The target was heme oxygenase (staphylobilin-producing) 1 from Staphylococcus aureus.

Target sequence: MKFMAENRLTLTKGTAKDIIERFYTRHGIETLEGFDGMFVTQTLEQEDFDEVKILTVWKSKQAFTDWLKSDVFKAAHKHVRSKNEDESSPIINNKVITYDIGYSYMK

Starting minibinder sequence: SRKEELEEIKDKAFEIVRKIMKKGKASPEIADELGELNYLAYKLLYVMKALGDKKEEEELYKKIKKTAKEIGRKYYGTEDIDELLKKL

Backbone model:
């Protein structure tokens, strides 16, 4: 069964665009066997904070687990932005939610 | 509970990374150790929420504490993570 992971970010208001831009490059996740795609969304109609969801889609939960063990995952998360101080340090909270995908279609 | 301790160390690790990055450029060597701390914190986040593998959680907890204490000792004069956070 296809698998989806969500990393839900609660962000300082006004910082969602900066966070989303960090994902314009995929940093090797697209080369992994079993990676099927990703979405980076900003939740609409928030008042006091911004919310961004990083959604990754996998052929199986095992494919996701293999990513967590991979050099791709390590490299993507070990590289801290040395030029940018985390201006405003915008991440207030992270929450991970996982899903079995019962059906998917993409035209 | 142990789950609360895992969440706490994860949150402290993210806070250390965020505060040091905000203070501007440290030397290249702190950037490498800070990157390791960031990687370990993210891995624990996913392992706790997606896998629930208690052995992996304990290994990550120990690595996070070791890395955070090393940063504090080498660059801030303390192995106490809470004292490090106060200095930052």
């Amino acid at each position: 069964m296809k698998f989806m992971a969500e990393n839900r970010l609660t962000l300082t208001k006004g910082t969602a665009k900066d966070i989303i831009e960090r994902f314009y490059t995929r940093h090797g996740i697209e080369t992994l066997e079993g990676f099927d795609g990703m979405f980076v969304t900003q939740t609409l109609e928030q008042e006091d904070f911004d919310e961004v969801k990083i959604l990754t889609v996998w052929k199986s939960k095992q494919a996701f687990t293999d990513w967590l063990k991979s050099d791709v995952f390590k490299a993507a998360h070990k590289h801290v932005r040395s030029k940018n101080e985390d201006e405003s340090s915008p991440i207030i909270n992270n929450k991970v939610i996982t899903y079995d995908i019962g059906y998917s279609y993409m035209k | 509970s142990r789950k609360e301790e895992l969440e706490e160390i994860k949150d402290k690790a993210f806070e250390i990374v965020r505060k040091i990055m905000k203070k501007g450029k440290a030397s290249p060597e702190i950037a490498d150790e800070l990157g390791e701390l960031n990687y370990l914190a993210y891995k624990l986040l996913y392992v706790m929420k997606a896998l629930g593998d208690k052995k992996e959680e304990e290994e990550l907890y120990k690595k996070i504490k070791k890395t955070a204490k090393e940063i504090g000792r080498k660059y801030y004069g303390t192995e106490d993570i809470d004292e490090l956070l106060k200095k930052l």

All structures and binding outcomes were predicted by computation, and none was measured.

The first variant carried D32E in binder helix 2, where the aspartate formed a salt bridge with target K78. Given this substitution, the binder was predicted to bind about as well as before. Glutamate kept the bridge, suggesting that the flexible lysine could meet an acid of either length. The starting sequence remained the working design.

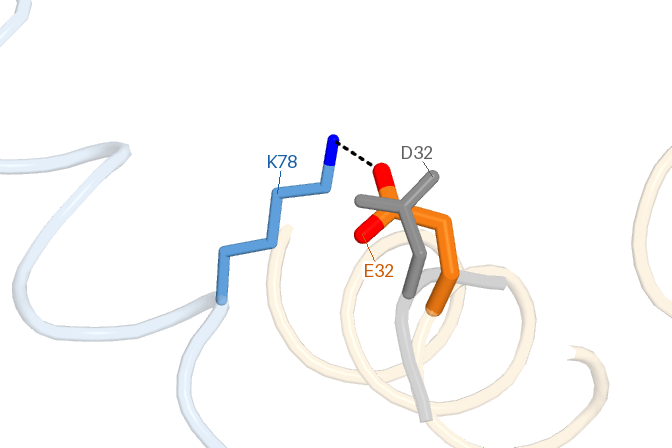
D32E beside target K78, with the old side chain gray, the new one orange and target residues blue. Here and below, any dashes link polar atoms that lie close in one sampled model; the text counts only contacts that most of the models share.

M21S changed a helix 1 methionine that rested against target V80 and R81. When it came to this substitution, modelled binding stayed about where it was. Serine only grazed those residues, while binder V17 gained contact with target V80, which may have compensated. M21 was retained.

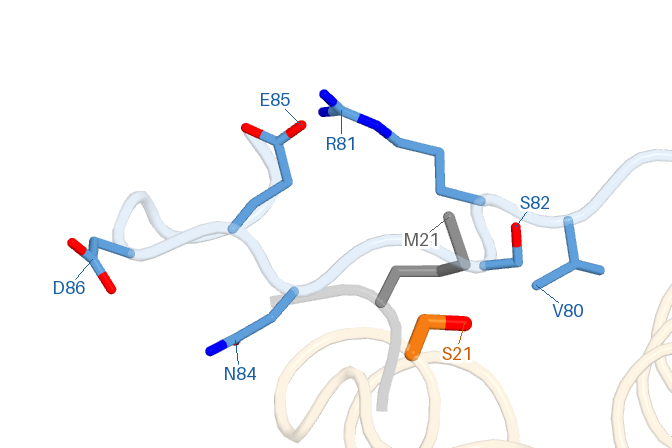
M21S with target V80, R81 and neighboring residues.

E36D shortened a helix 2 glutamate that formed salt bridges with target K74 and K78. Predicted affinity was severely compromised, and the substitution was discarded. The binder could no longer be placed reliably on the target. Since the charge was unchanged, reach probably mattered: aspartate, one methylene shorter, may have been unable to engage both lysines.

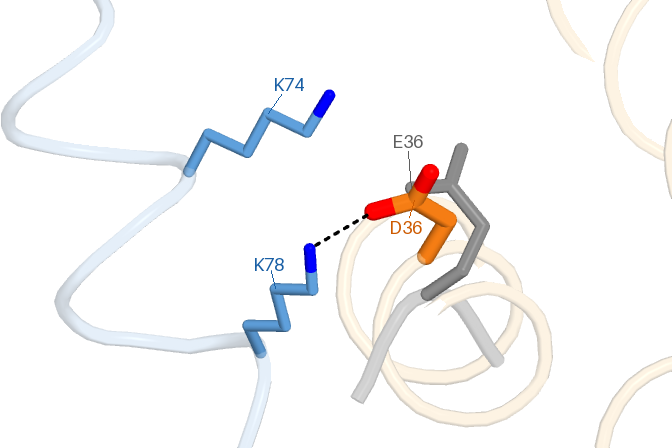
E36D with target K74 and K78.

N38L replaced a helix 2 asparagine that hydrogen-bonded to the backbone of target H77 and lay against V80. The call for predicted binding was flat. Leucine, whose side chain cannot hydrogen-bond, merely brushed target H77, H79 and V80. A new bond between the backbones of binder Y39 and target H77 may have offset the loss. N38 stayed.

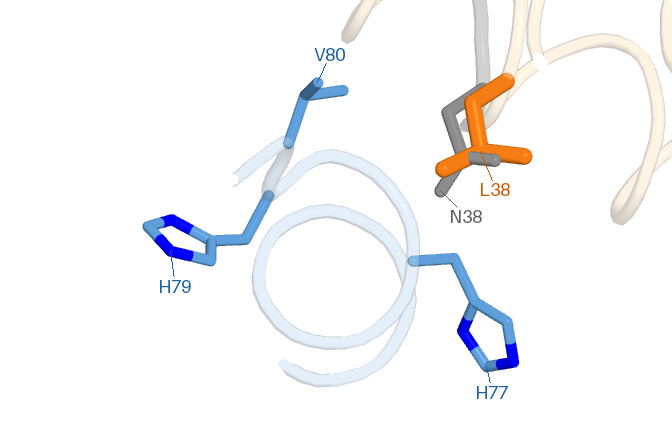
N38L with target H77, H79 and V80.

A31E placed an acid in helix 2, where alanine had made glancing contact with target V80. With this substitution, the binder was expected to bind slightly better. Glutamate likewise only skimmed V80, so the contacts did not explain the small gain. A31E entered the working design.

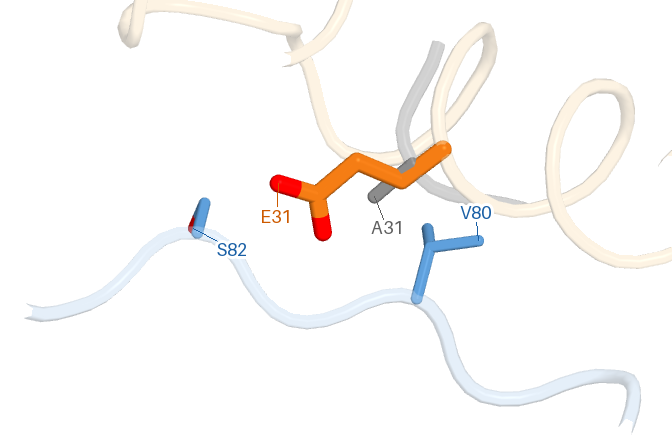
A31E with target V80 and S82.

Y42W enlarged a helix 2 aromatic residue that leaned on target H77. For this variant, computed binding got much worse. No dependable bound arrangement emerged, leaving no new contacts to interpret. The bulkier indole may have been hard to accommodate in this particular sequence, and the working design kept its tyrosine.

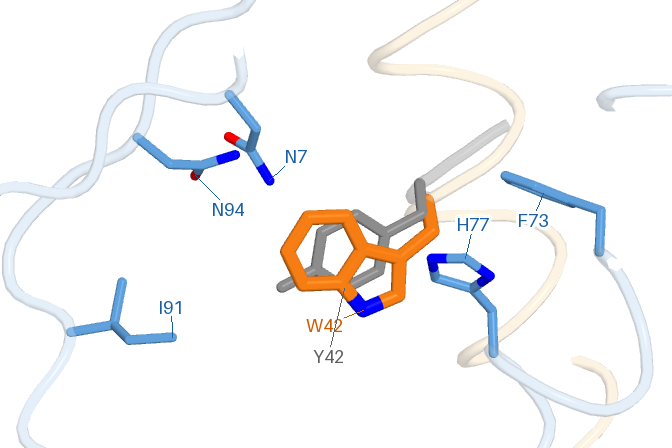
Y42W with target N7, F73, H77, I91 and N94.

Y75F removed the hydroxyl from a helix 3 tyrosine that had no persistent contact with the target. Predicted affinity was heavily compromised, and the variant was dropped. The binder's placement became uncertain, which no direct contact of the tyrosine could explain. One possibility was that the hydroxyl supported the binder's own fold.

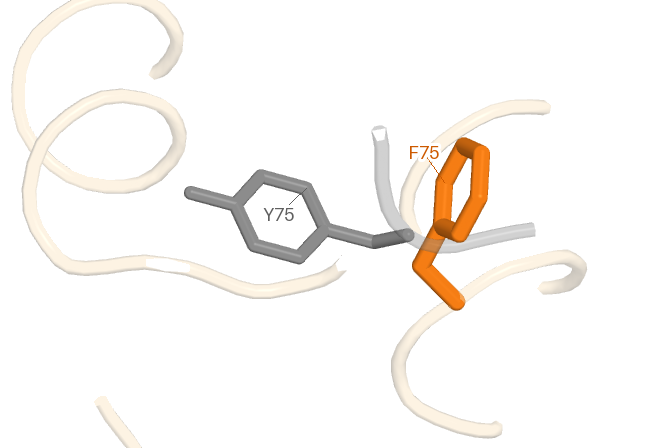
Y75F, with no target residue near enough to be drawn.

E33L exchanged a helix 2 glutamate, which made no lasting target contact, for a hydrophobic residue. Here the prediction was flat. Leucine did not engage the target either, so its nonpolar surface presumably had nothing to add at the interface. E33 was kept.

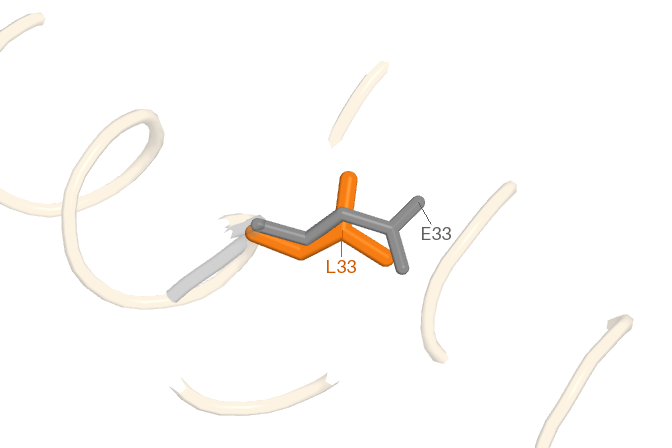
E33L, with no target residue within drawing range.

K49Q put a neutral amide in place of a helix 2 lysine that lay against target V96. Given glutamine, the binder was predicted to bind better. Q49 preserved that packing and added a hydrogen bond to the V96 backbone, while binder L51 gained contact with target F64. V96 sits in a strand, and an amide is well suited to pairing with exposed strand backbone, a plausible source of the gain. K49Q joined A31E in the working design.

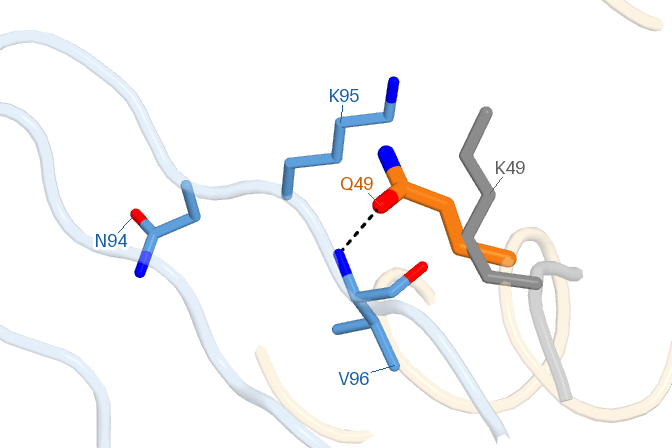
K49Q with target N94, K95 and V96.

E31L revisited binder position 31, whose glutamate by now formed a salt bridge with target R81. When it came to leucine, expected binding stayed roughly level. The bridge gave way to a faint touch on target V80, but binder K22 gained a hydrogen bond to target S88, and binder K25 a backbone hydrogen bond with target E85. These may have balanced a modest loss. E31 remained.

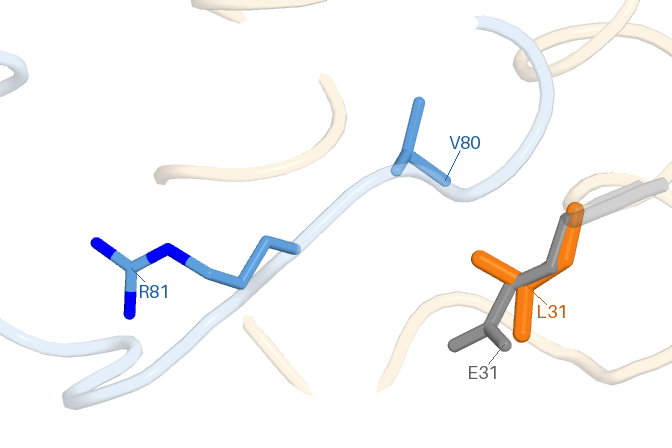
E31L with target V80 and R81.

A50H introduced a ring where a helix 2 alanine sat against target F64. Modelled affinity was compromised. Histidine reached target F3, K61, F64 and T98, but binder Q49 lost its hydrogen bond to target V96, and binder L51 lost its packing against target F64 and L68. The larger residue apparently made its contacts at its neighbors' expense, and it was not adopted.

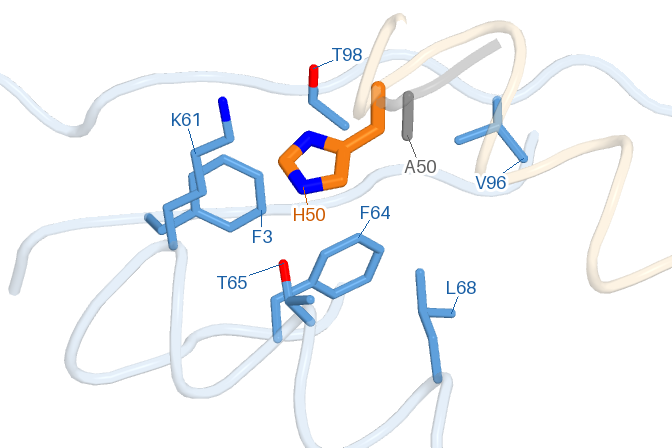
A50H with surrounding target residues, including F3, K61, F64 and T98.

N38Y put an aromatic side chain in place of the binder asparagine that bonded to the backbone of target H77 and touched V80. The call was that predicted binding went down. Tyrosine kept the V80 contact but lost the hydrogen bond. Leucine had given up that bond without penalty in an earlier background, so the ring's bulk or the lack of a newly gained compensating bond was the likelier cause. N38 was again retained.

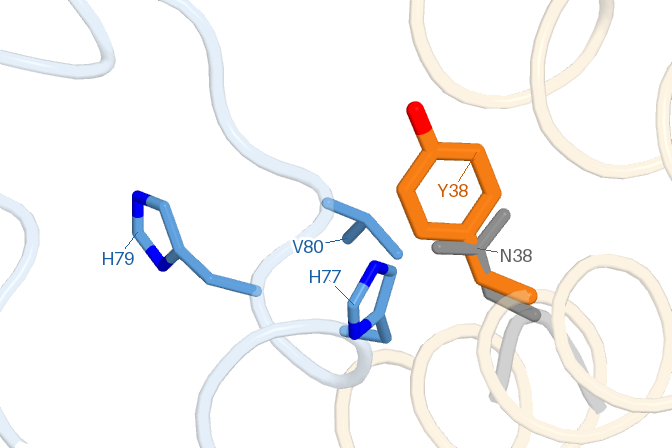
N38Y with target H77, H79 and V80.

Y42W was next made in the working design carrying both A31E and K49Q, where the tyrosine still rested on target H77. Given tryptophan, this binder was expected to bind better. W42 kept H77 and extended to target I91 and N94, suggesting that the broad indole covered surface that tyrosine could not. Only K49Q distinguished this variant from the earlier, much poorer Y42W variant. The glutamine's backbone bond may have steadied the helix in a position that accommodated the ring. Y42W was carried forward.

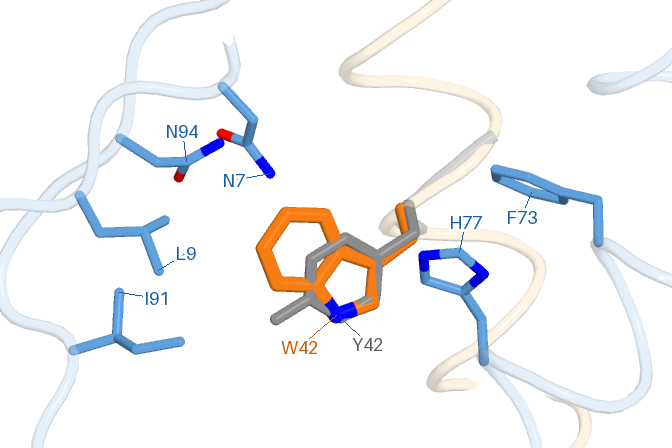
Y42W with target N7, L9, F73, H77, I91 and N94.

Y46S replaced a helix 2 tyrosine that hydrogen-bonded to target N7 and nestled among F64, W67, L68, F73 and V96. With serine, predicted binding got far worse. Of those partners only L68 remained, and a new salt bridge between binder K25 and target E85 did not make up the difference. Removing the ring probably left a largely hydrophobic pocket unfilled. Y46 stayed.

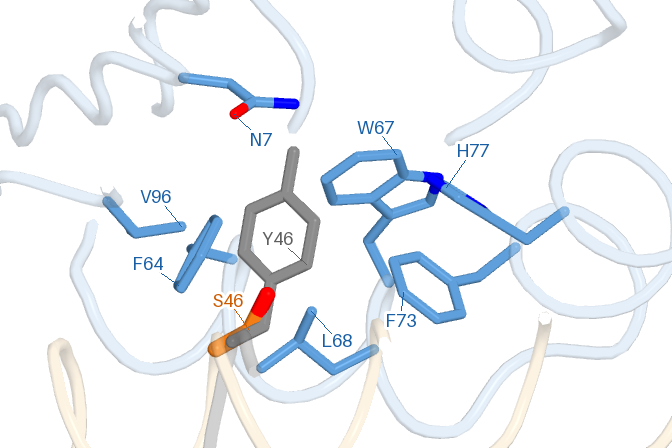
Y46S with target residues including N7, F64, W67, L68, F73 and V96.

A50S added a hydroxyl to the binder alanine that faced target F64. Computed affinity was compromised. Serine still touched F64, but binder L51 lost that partner and picked up target T65. Both histidine and serine had now disturbed L51, suggesting that position 50 was best kept small and nonpolar. The alanine was retained.

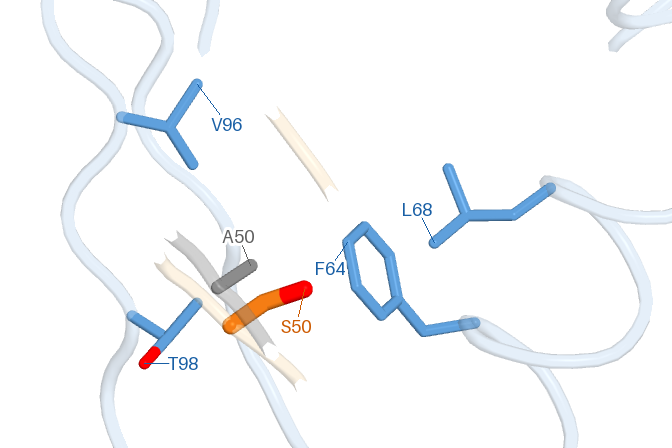
A50S with target F64, L68, V96 and T98.

K22R exchanged one basic residue for another in helix 1, where lysine only just reached target E87. The call for modelled binding was flat. Binder R22 and K23 each gained a backbone hydrogen bond with E87, while binder R18 lost contact with target S89. These changes along a target loop may have cancelled out or counted for little. K22 was kept.

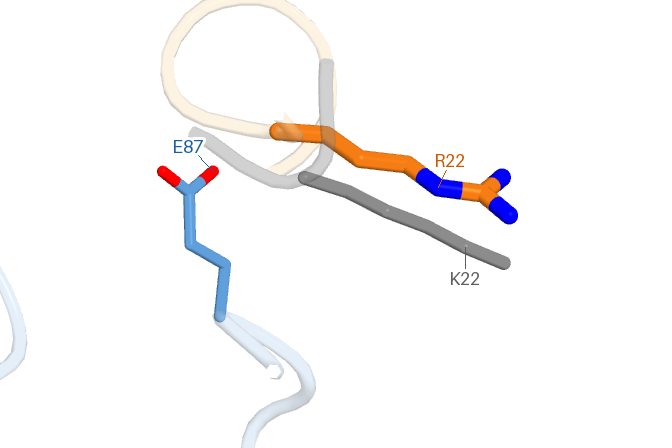
K22R beside target E87.

D32E was tried again in the current working design, whose aspartate still paired with target K78. Given the longer acid, the binder was predicted to bind essentially no differently. The salt bridge persisted, although binder R18 and Q49 lost some packing. As before, the position seemed indifferent to the acid's length, and D32 stayed.

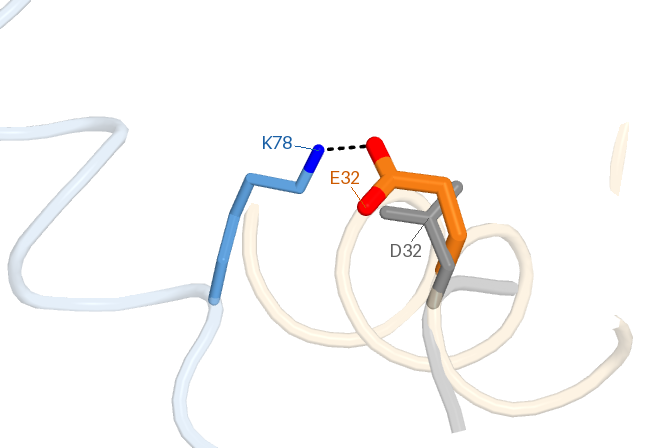
D32E beside target K78.

E31D shortened the binder glutamate that formed a salt bridge with target R81. When it came to aspartate, predicted binding got worse. D31 kept the bridge and also packed against R81, while binder L51, far along the helix, lost contact with target F64. Leucine had dropped the bridge at no evident cost, so holding it with a shorter side chain may have pulled the binder into a poorer position. The substitution was set aside.

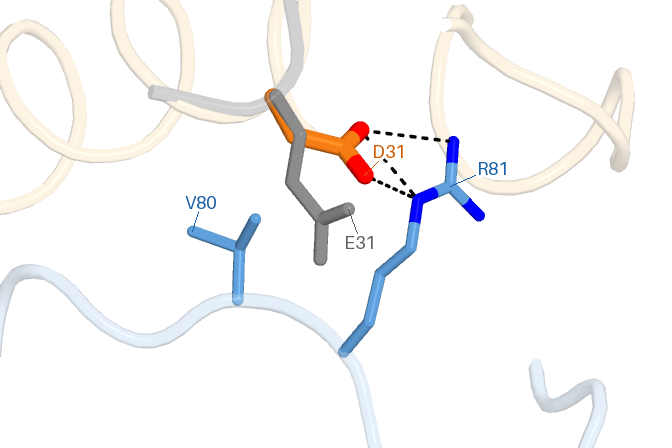
E31D with target V80 and R81.

The best design overall carried A31E, Y42W and K49Q. It was predicted to bind far better than the starting design, and its interface was modelled with confidence.

Final minibinder sequence: SRKEELEEIKDKAFEIVRKIMKKGKASPEIEDELGELNYLAWKLLYVMQALGDKKEEEELYKKIKKTAKEIGRKYYGTEDIDELLKKL

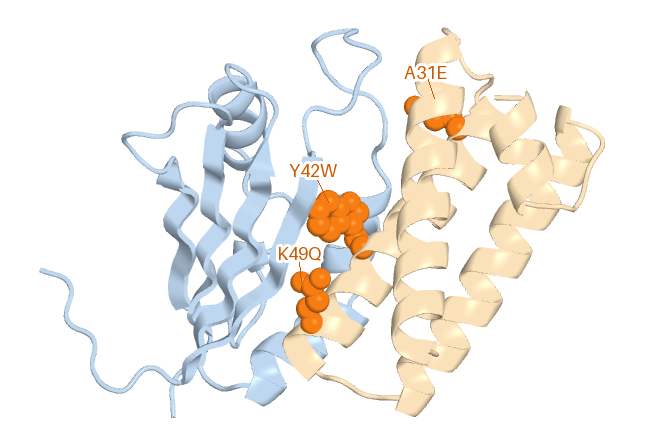
The final complex, with the target pale blue, the binder pale orange and the substituted side chains E31, W42 and Q49 as orange spheres.

Against this target, the predictions favored an interface carried by binder helix 2, with large aromatic residues at its center. Binder Y46 filled the site lined by target F64, W67, L68, F73 and V96 while hydrogen-bonding to N7. Binder Y39, which was never varied, lay across target F73, K74, H77 and K78. Glutamine at position 49 supplied an amide for the backbone of target V96, and tryptophan at position 42 spanned target H77, I91 and N94, though it helped only once that glutamine was present. A small, nonpolar alanine at position 50 appeared to let binder L51 settle against target F64 and L68.

Toward the other end of the helix, the predictions favored acids facing target K74, K78 and R81. Position 36 needed the length of glutamate, whereas position 32 accepted either acid. Glutamate at position 31 offered only a slight advantage over alanine, and leucine did about as well. Position 38 tolerated asparagine or leucine, and the substitutions tried at 21, 22 and 33 made little difference. The predictions argued against aspartate at 31 or 36, tyrosine at 38, loss of the ring at 46, and added bulk or polarity at 50. They also argued against removing the hydroxyl of binder Y75, even though that residue lay outside the interface.